Mutational analysis of a nanobody designed against a Chitinophaga HPt domain-containing protein

The target is an HPt domain-containing protein from Chitinophaga.

Target sequence: MSDALYQPRFEFDTRLDSSLYLTYEQNECYALVVFENYVASIQLKLAELEDAVSDKDVSKIDLLAHAHISTYNYVGLSHIAEIMREIRHRVNTYDWDHVKHLTEQARVQTEDASPIISQELERLQLFIKNNQL

Starting nanobody, numbered sequentially along the chain: DVQLVESGGGLVQPGGSLRLSCAASGDTSSIDMMGWYRQAPGKQRELVATIFDGRTIYYADSVKGRFTISRDNAKNTVYLQMNSLRPEDTAVYYCNAIADDDDGNPKSYWGQGTLVTVSS

Modelled complex:
Amino acid sequence: MSDALYQPRFEFDTRLDSSLYLTYEQNECYALVVFENYVASIQLKLAELEDAVSDKDVSKIDLLAHAHISTYNYVGLSHIAEIMREIRHRVNTYDWDHVKHLTEQARVQTEDASPIISQELERLQLFIKNNQL
Amino acid sequence: DVQLVESGGGLVQPGGSLRLSCAASGDTSSIDMMGWYRQAPGKQRELVATIFDGRTIYYADSVKGRFTISRDNAKNTVYLQMNSLRPEDTAVYYCNAIADDDDGNPKSYWGQGTLVTVSS
């Protein structure tokens, strides 16, 4: 496949870690899919993690936090992915106050990022439409 | 690592149907997304359909209502049922998977492609 030289250049928001798109060959169609999935699913995924933390369910917290690392990395929110990694480390030592704090921090930062992600999704949609015409 | 093998391509008349399969092997428990892309001669590769997280499905506008993506988790296989095929659907169809590595970083994997030709 030889699409790199002829790809339109989308300028990713500098507040997002766009270096993760190198893994996806900087393909705007991949970005569209992962951003749409993120917007559609992030609130449910956070609620599931919050419920697991409330239940102190170690194995479920570990599983969900692991899955959430990639969820945030897909959209370039690498700082929140790091919170998920820290949750995994802390749950293994039963540091429930820290796990609860980190989970609350992830919620706050996810809400703070919401307008950035929504705007990037809209920009991606427009870019793909305009360059496929 | 994940390996993807497509099958089911071929020559079909306009209005016909084909079913593509993509079997995943290797570390399949870490796969978050599977999907189909296509590339016609002289054109850019385009997204056709994808299924993410077992619940979120996306179709390109050009195939909505004619193509259906599905996944059989027991076989680690994704399917693309293509109905009402048109000459403009002629392309090499590629399976894609995105799976997490051990550190939770997404990685993209591609099959070798299967040719679909729609011609009268």
């Amino acid at each position: 496949m030889s699409d790199a030289l002829y790809q339109p250049r989308f300028e990713f928001d500098t507040r997002l870690d766009s270096s993760l798109y190198l893994t996806y060959e900087q393909n705007e169609c991949y970005a569209l899919v992962v951003f749409e999935n993120y917007v559609a699913s992030i609130q449910l995924k956070l609620a599931e993690l919050e419920d697991a933390v409330s239940d102190k369910d170690v194995s479920k917290i570990d599983l969900l936090a692991h899955a959430h690392i990639s969820t945030y990395n897909y959209v370039g929110l690498s700082h929140i992915a790091e919170i998920m990694r820290e949750i995994r480390h802390r749950v293994n030592t039963y540091d429930w106050d820290h796990v609860k704090h980190l989970t609350e921090q992830a919620r706050v930062q996810t809400e703070d990022a919401s307008p950035i992600i929504s705007q990037e999704l809209e920009r991606l949609q427009l870019f793909i439409k305009n360059n496929q015409l | 690592d994940v390996q993807l093998v497509e099958s089911g391509g071929g020559l079909v008349q306009p209005g016909g149907s084909l079913r593509l399969s993509c079997a995943a092997s290797g570390d399949t428990s870490s796969i978050d997304m599977m999907g189909w892309y296509r590339q016609a001669p002289g054109k850019q590769r385009e997204l056709v359909a994808t299924i993410f997280d077992g619940r979120t499905i996306y179709y390109a506008d050009s195939v909505k209502g004619r193509f259906t993506i599905s996944r059989d988790n027991a076989k680690n296989t994704v399917y693309l049922q293509m109905n009402s095929l048109r000459p403009e659907d002629t392309a090499v169809y590629y399976c894609n998977a995105i799976a997490d590595d051990d550190d939770g970083n997404p990685k993209s994997y591609w099959g070798q492609g299967t040719l679909v030709t729609v011609s009268s």

All structures and outcomes are computed rather than measured, each effect coming from a comparison of predicted interfaces.

(1) The first design introduces D53->W/T56->L/Y58->V into CDR2 of the starting nanobody, which serves as the initial reference. In that reference, D53 forms a salt bridge with target K45, T56 lies against target N37 and hydrogen bonds to it, and Y58 rests on target V33. The modelled interface deteriorates, and the mutations are discarded. The nanobody can no longer be placed reliably, so no new contacts can be assigned. Losing a charge pair, a hydroxyl and an aromatic ring together may be too much for this loop, although their separate costs are unknown.

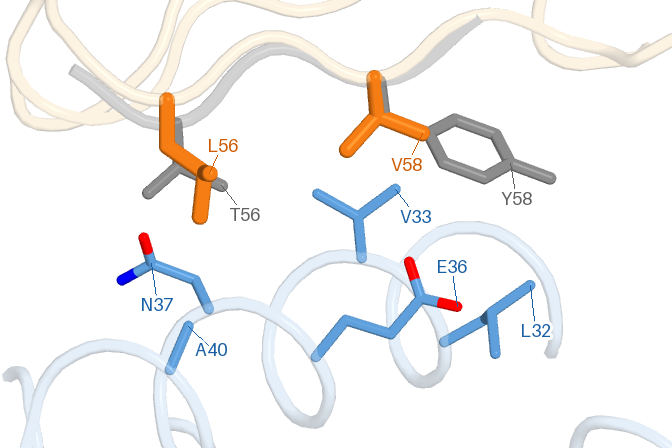
Y58->V and T56->L laid onto the reference pose near target V33, E36 and N37, with old side chains in gray, new ones in orange and target residues in blue. Only one of the repeated predictions is pictured each time, with dashes for its possible hydrogen bonds; the discussion ignores those that don't recur across predictions.

(2) G54->T adds a side chain at a CDR2 position that has no consistent contact with the target. The modelled interface is essentially unchanged, and the reference stands. T54 only grazes target N37, while binder I98 loses its contact with target Y24. The threonine appears to fit without engaging the target closely enough to help.

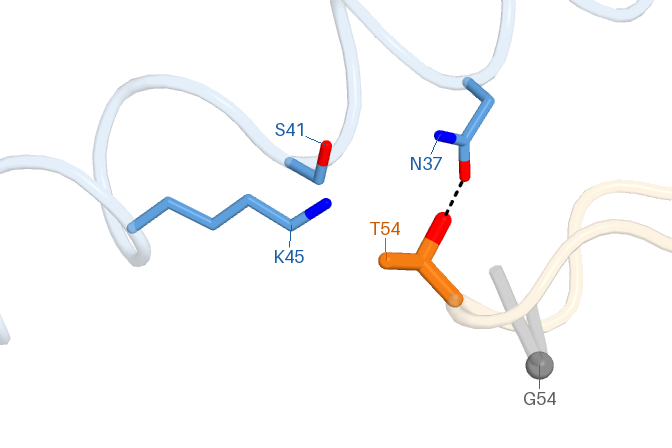
G54->T near target N37, S41 and K45, with the reference nanobody laid onto the new pose.

(3) R55->F/Y58->R/N96->R alters CDR2 and CDR3. R55 has no stable partner, Y58 lies on target V33, and N96 just reaches target Y30. With these mutations the modelled interface deteriorates, and none is retained. No reliable arrangement of the complex emerges. Long, charged arginines may be ill suited to the surface around target Y30 and V33, but the three changes cannot be separated.

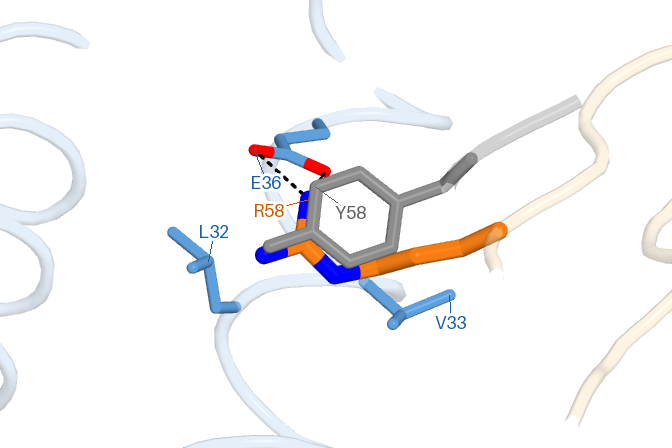
Y58->R beside target L32, V33 and E36.

(4) The next design is T50->I/D101->G. T50 in CDR2 sits against target V33, and D101 in CDR3 brushes target H66. The modelled interface improves, making this design the reference. I50 reaches target Y30 as well as V33, whereas G101 has no persistent contact. Binder P106 moves from target Y24 to L20, and binder M33 leaves target V33. The gain could reflect the added nonpolar contact, or the replacement of a little-used charge by a glycine that lets CDR3 bend more freely.

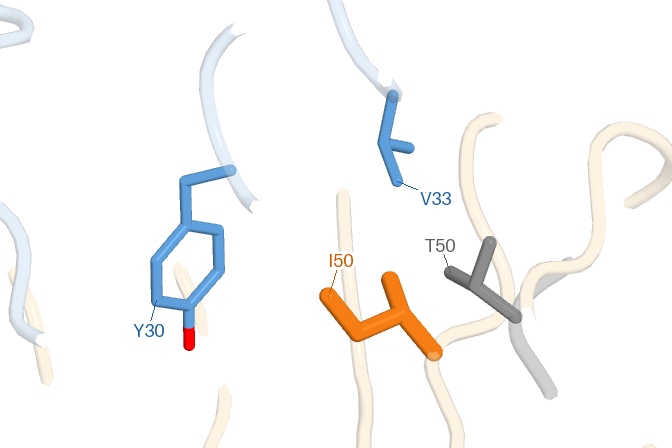
T50->I beside target Y30 and V33.

(5) M33->E/G54->T combines changes in CDR1 and CDR2. In the current reference M33 lies against target Y30, and G54 still lacks a steady partner. The modelled interface deteriorates sharply, so the reference is kept. The model finds no dependable placement for the nanobody. Because G54->T alone was neutral earlier, suspicion falls on the glutamate, whose charge would be costly among the target's aromatic residues unless its hydrogen-bonding needs were met.

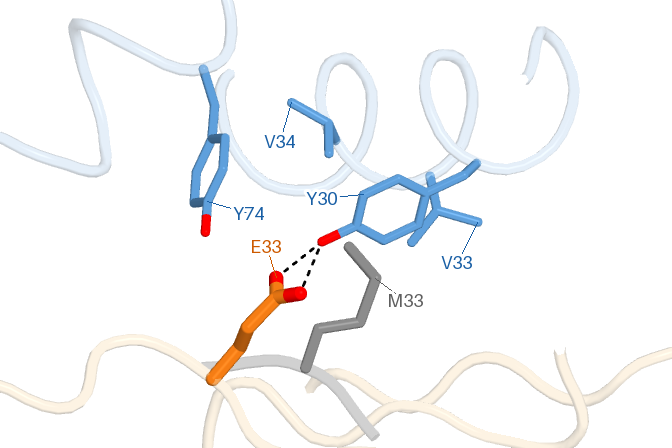
M33->E among target Y30, V33, V34 and Y74.

(6) M33->E/T56->L replaces the methionine that contacts target Y30 and the threonine that touches and hydrogen bonds to target N37. A large deterioration of the modelled interface follows, and both mutations are set aside. The position of the nanobody is again uncertain. The mutation shared with design 5 suggests that E33 is poorly accommodated in this background, although the loss of the T56 hydroxyl may contribute.

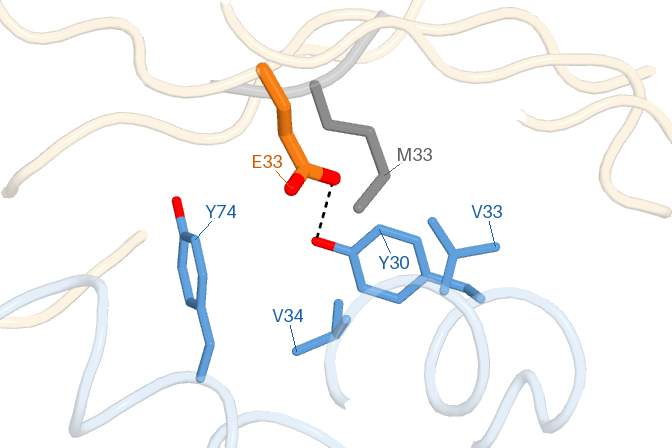
The M33->E mutation with target Y30, V33, V34 and Y74.

(7) D32->F changes a CDR1 aspartate that rests against target Y74 and hydrogen bonds to it. The modelled interface deteriorates, leaving the reference in place. F32 still contacts Y74, but its ring cannot accept the hydrogen bond. A polar partner therefore seems more useful here than extra aromatic surface.

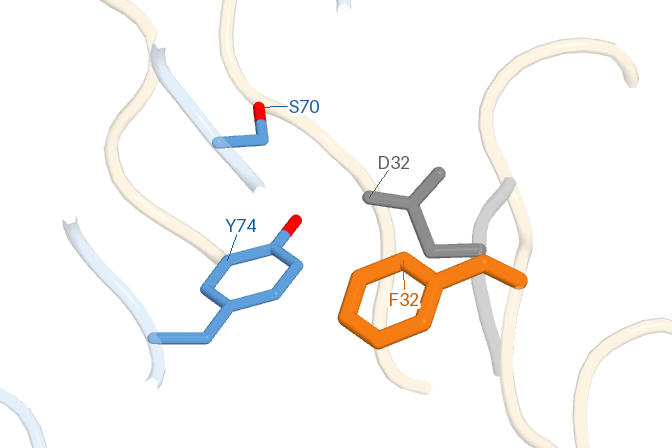
D32->F next to target S70 and Y74.

(8) P106->L substitutes a CDR3 proline that lies on target L20 and Y74. Here the modelled interface deteriorates, and proline is retained. L106 keeps those contacts and adds target N73. Binder D32 gains a hydrogen bond to target S70 and the binder G104 backbone gains one to target R85, while binder F52 loses target V33. These contacts do not readily explain the outcome; the proline ring may help by holding the loop in shape.

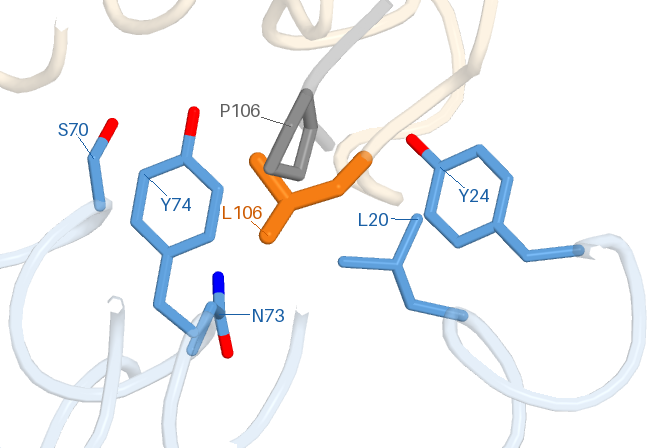
P106->L with target L20, Y24, S70, N73 and Y74.

(9) M33->E/G54->T/D100->P touches each CDR. Beforehand, M33 contacts target Y30, G54 has no regular partner, and D100 hydrogen bonds to target S70. The modelled interface improves, and this design becomes the reference. The nanobody settles into a shifted position, where E33 hydrogen bonds to target Y30 and Y74, T54 lies against target N37 and hydrogen bonds to it, and P100 rests on target H66 and S70. Binder D32 switches its hydrogen bond from target Y74 to S70, and the backbones of binder G101 and G104 bond to target H66 and S70, respectively. Binder I50 loses target V33, and binder F52 loses target Y74. Since D100->P is the only difference from design 5, the proline accounts for the reversal in this background. It plausibly shapes CDR3 so that the nanobody sits where the tyrosine hydroxyls can satisfy the glutamate.

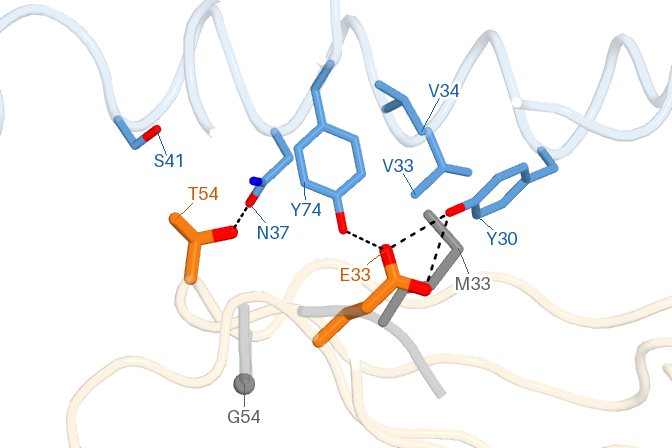
M33->E and G54->T with target Y30, V33, V34, N37, S41 and Y74.

(10) In E33->I/P100->D/N105->R, the residues replaced are the glutamate bonded to target Y30 and Y74, the proline on target H66 and S70, and a CDR3 asparagine bonded to target N73. The modelled interface deteriorates markedly, and the design is not carried forward. The nanobody shifts: I33 contacts target Y74 without hydrogen bonding, D100 bonds to target S70, and R105 only skims target S19. The salt bridge from binder D53 to target K45 disappears, as do the hydrogen bonds from binder T54 to target N37 and from the binder G101 backbone to target H66. This fits a cooperative role for E33 and P100, though the arginine may share responsibility.

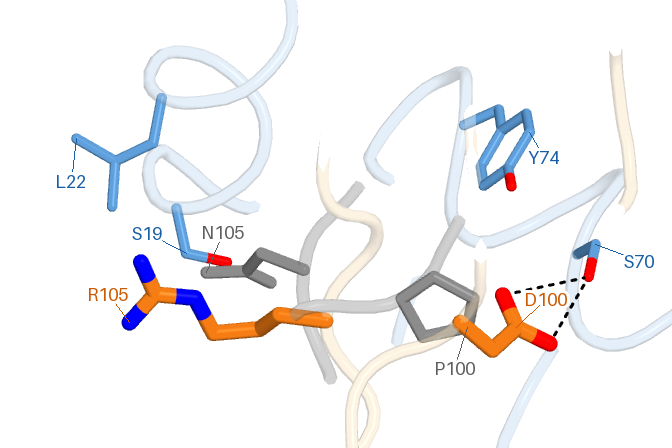
P100->D and N105->R with target S19, L22, S70 and Y74, the reference nanobody being laid onto the new pose.

(11) T56->L is now made alone, in a reference where T56 has only glancing contact with target V33 and N37. The modelled interface improves, and the leucine is kept in the new reference. L56 lies against target E36 and N37, and binder D53 gains a hydrogen bond to N37. In designs 1 and 6 this mutation removed a hydrogen bond and came with other changes. Now that binder T54 bonds to N37, position 56 seems free to carry a larger nonpolar side chain against the helix.

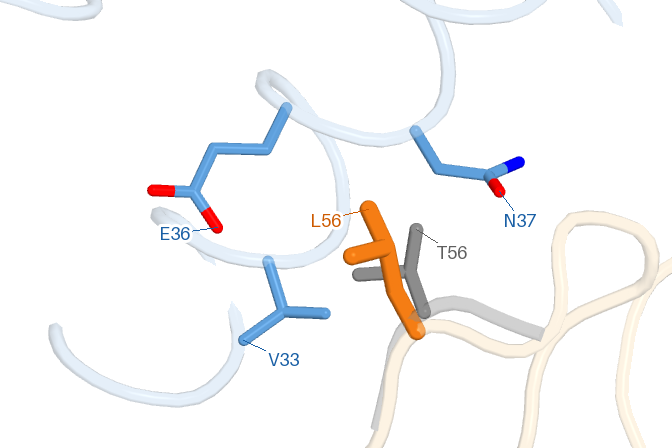
T56->L beside target V33, E36 and N37.

(12) Y58->T shortens a CDR2 residue that now hydrogen bonds to target N27 and lies across target C29 and Y30. The result is a severe deterioration of the modelled interface, and tyrosine stays. T58 contacts only target V33, while binder L47 loses target Y30 and binder P100 loses target A67. Threonine has a hydroxyl but apparently lacks the reach and flat surface needed to span this site. Designs 1 and 3, which also removed the tyrosine, are consistent with that reading.

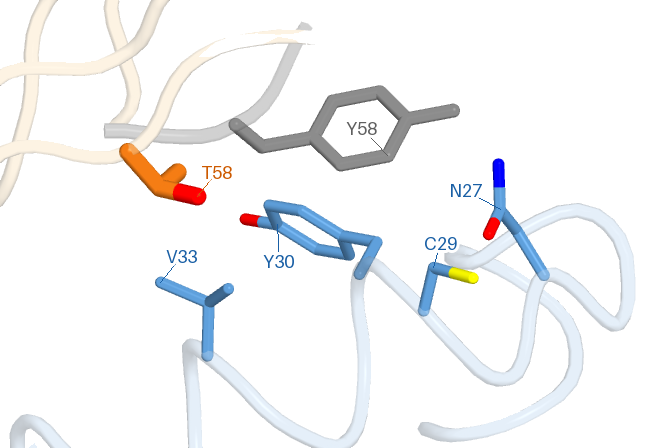
Y58->T with target N27, C29, Y30 and V33.

(13) I50->T restores the starting residue at a position where isoleucine now contacts only target Y30. The modelled interface improves, giving a new reference. T50 also rests on Y30, so the contacts do not explain the difference. The isoleucine may have lost its value when the nanobody shifted, or the gain in design 4 may have come from D101->G.

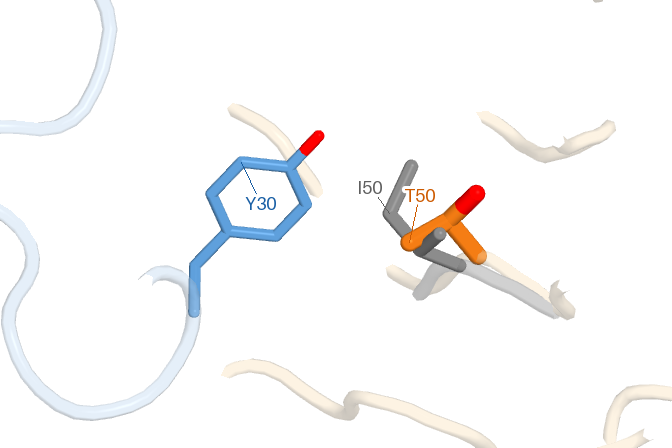
I50->T against target Y30.

(14) D102->E lengthens an acidic CDR3 side chain that lightly touches target H66 and R88. No appreciable change appears in the modelled interface, and the reference keeps its aspartate. E102 makes the same marginal contacts, suggesting that added length alone does not secure a charge pair at this edge of the site.

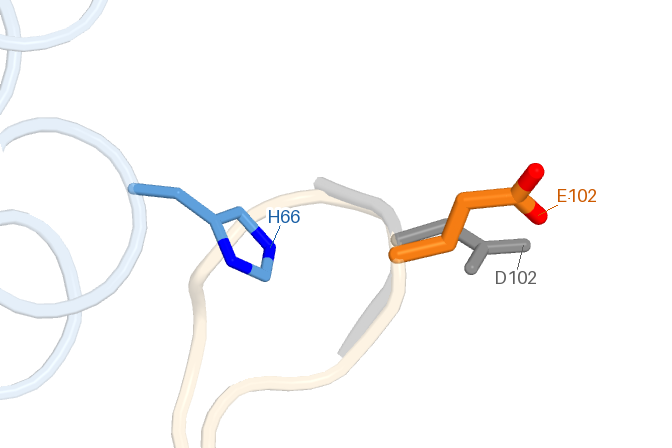
D102->E near target H66.

(15) T28->V/R55->G/N105->G changes a residue in each CDR. Neither T28 nor R55 contacts the target consistently, whereas N105 hydrogen bonds to target N73 and R85. The modelled interface improves, and the design is adopted as the reference. V28 and G55 remain without steady partners, and G105 only brushes target I69, S70 and N73. The contacts offer no explanation, since the asparagine's hydrogen bonds are lost. The glycines may ease the loops into favorable conformations, but no single mutation can be credited.

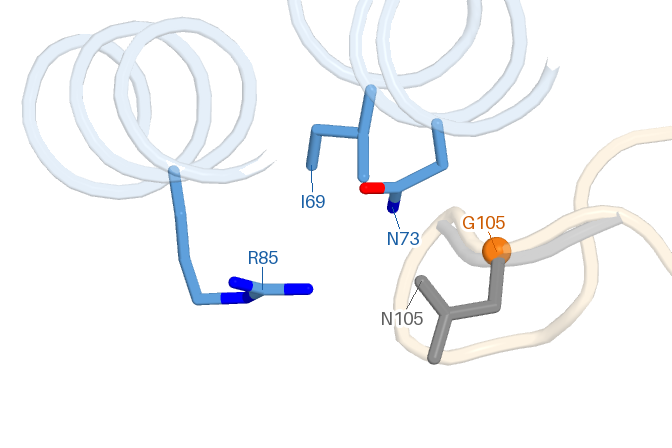
N105->G near target I69, N73 and R85.

Design 15 is the best overall. It differs from the start by T28->V/M33->E/G54->T/R55->G/T56->L/D100->P/D101->G/N105->G, and its interface is confidently predicted and greatly improved in the model.

Final sequence: DVQLVESGGGLVQPGGSLRLSCAASGDVSSIDEMGWYRQAPGKQRELVATIFDTGLIYYADSVKGRFTISRDNAKNTVYLQMNSLRPEDTAVYYCNAIAPGDDGGPKSYWGQGTLVTVSS

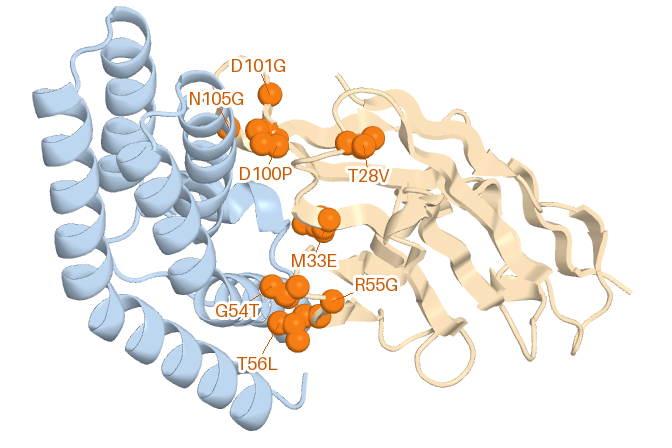
The final complex, with the target in pale blue, the nanobody in pale orange and side chains that differ from the start as orange spheres.

Against this largely helical site, the predictions favor a binder that both covers target Y30 and Y74 and satisfies their hydroxyls. Binder L47, T50, F52 and Y58 surround Y30, binder D32, I98 and P106 lie against Y74, and binder E33 hydrogen bonds to both tyrosines. That glutamate is favored only in designs that also carry P100, which rests on target H66, A67 and S70. Position 58 calls for tyrosine to span target N27, C29 and Y30, and position 32 for a small hydrogen-bond acceptor near target S70.

Around target N37, the favored arrangement is an aspartate at binder position 53 that also pairs with target K45, a threonine at 54 for hydrogen bonding and, once that bond exists, a leucine at 56. CDR3 appears to work largely through shape, with prolines at 100 and 106 and backbone hydrogen bonds to target H66, S70 and R85. The predictions argue against shortening Y58, exchanging D32 for phenylalanine or P106 for leucine, and introducing E33 without the loop geometry that seems to support it. Added bulk offers no general advantage: in the later designs threonine is preferred to isoleucine at position 50, and a longer acid at 102 gains nothing.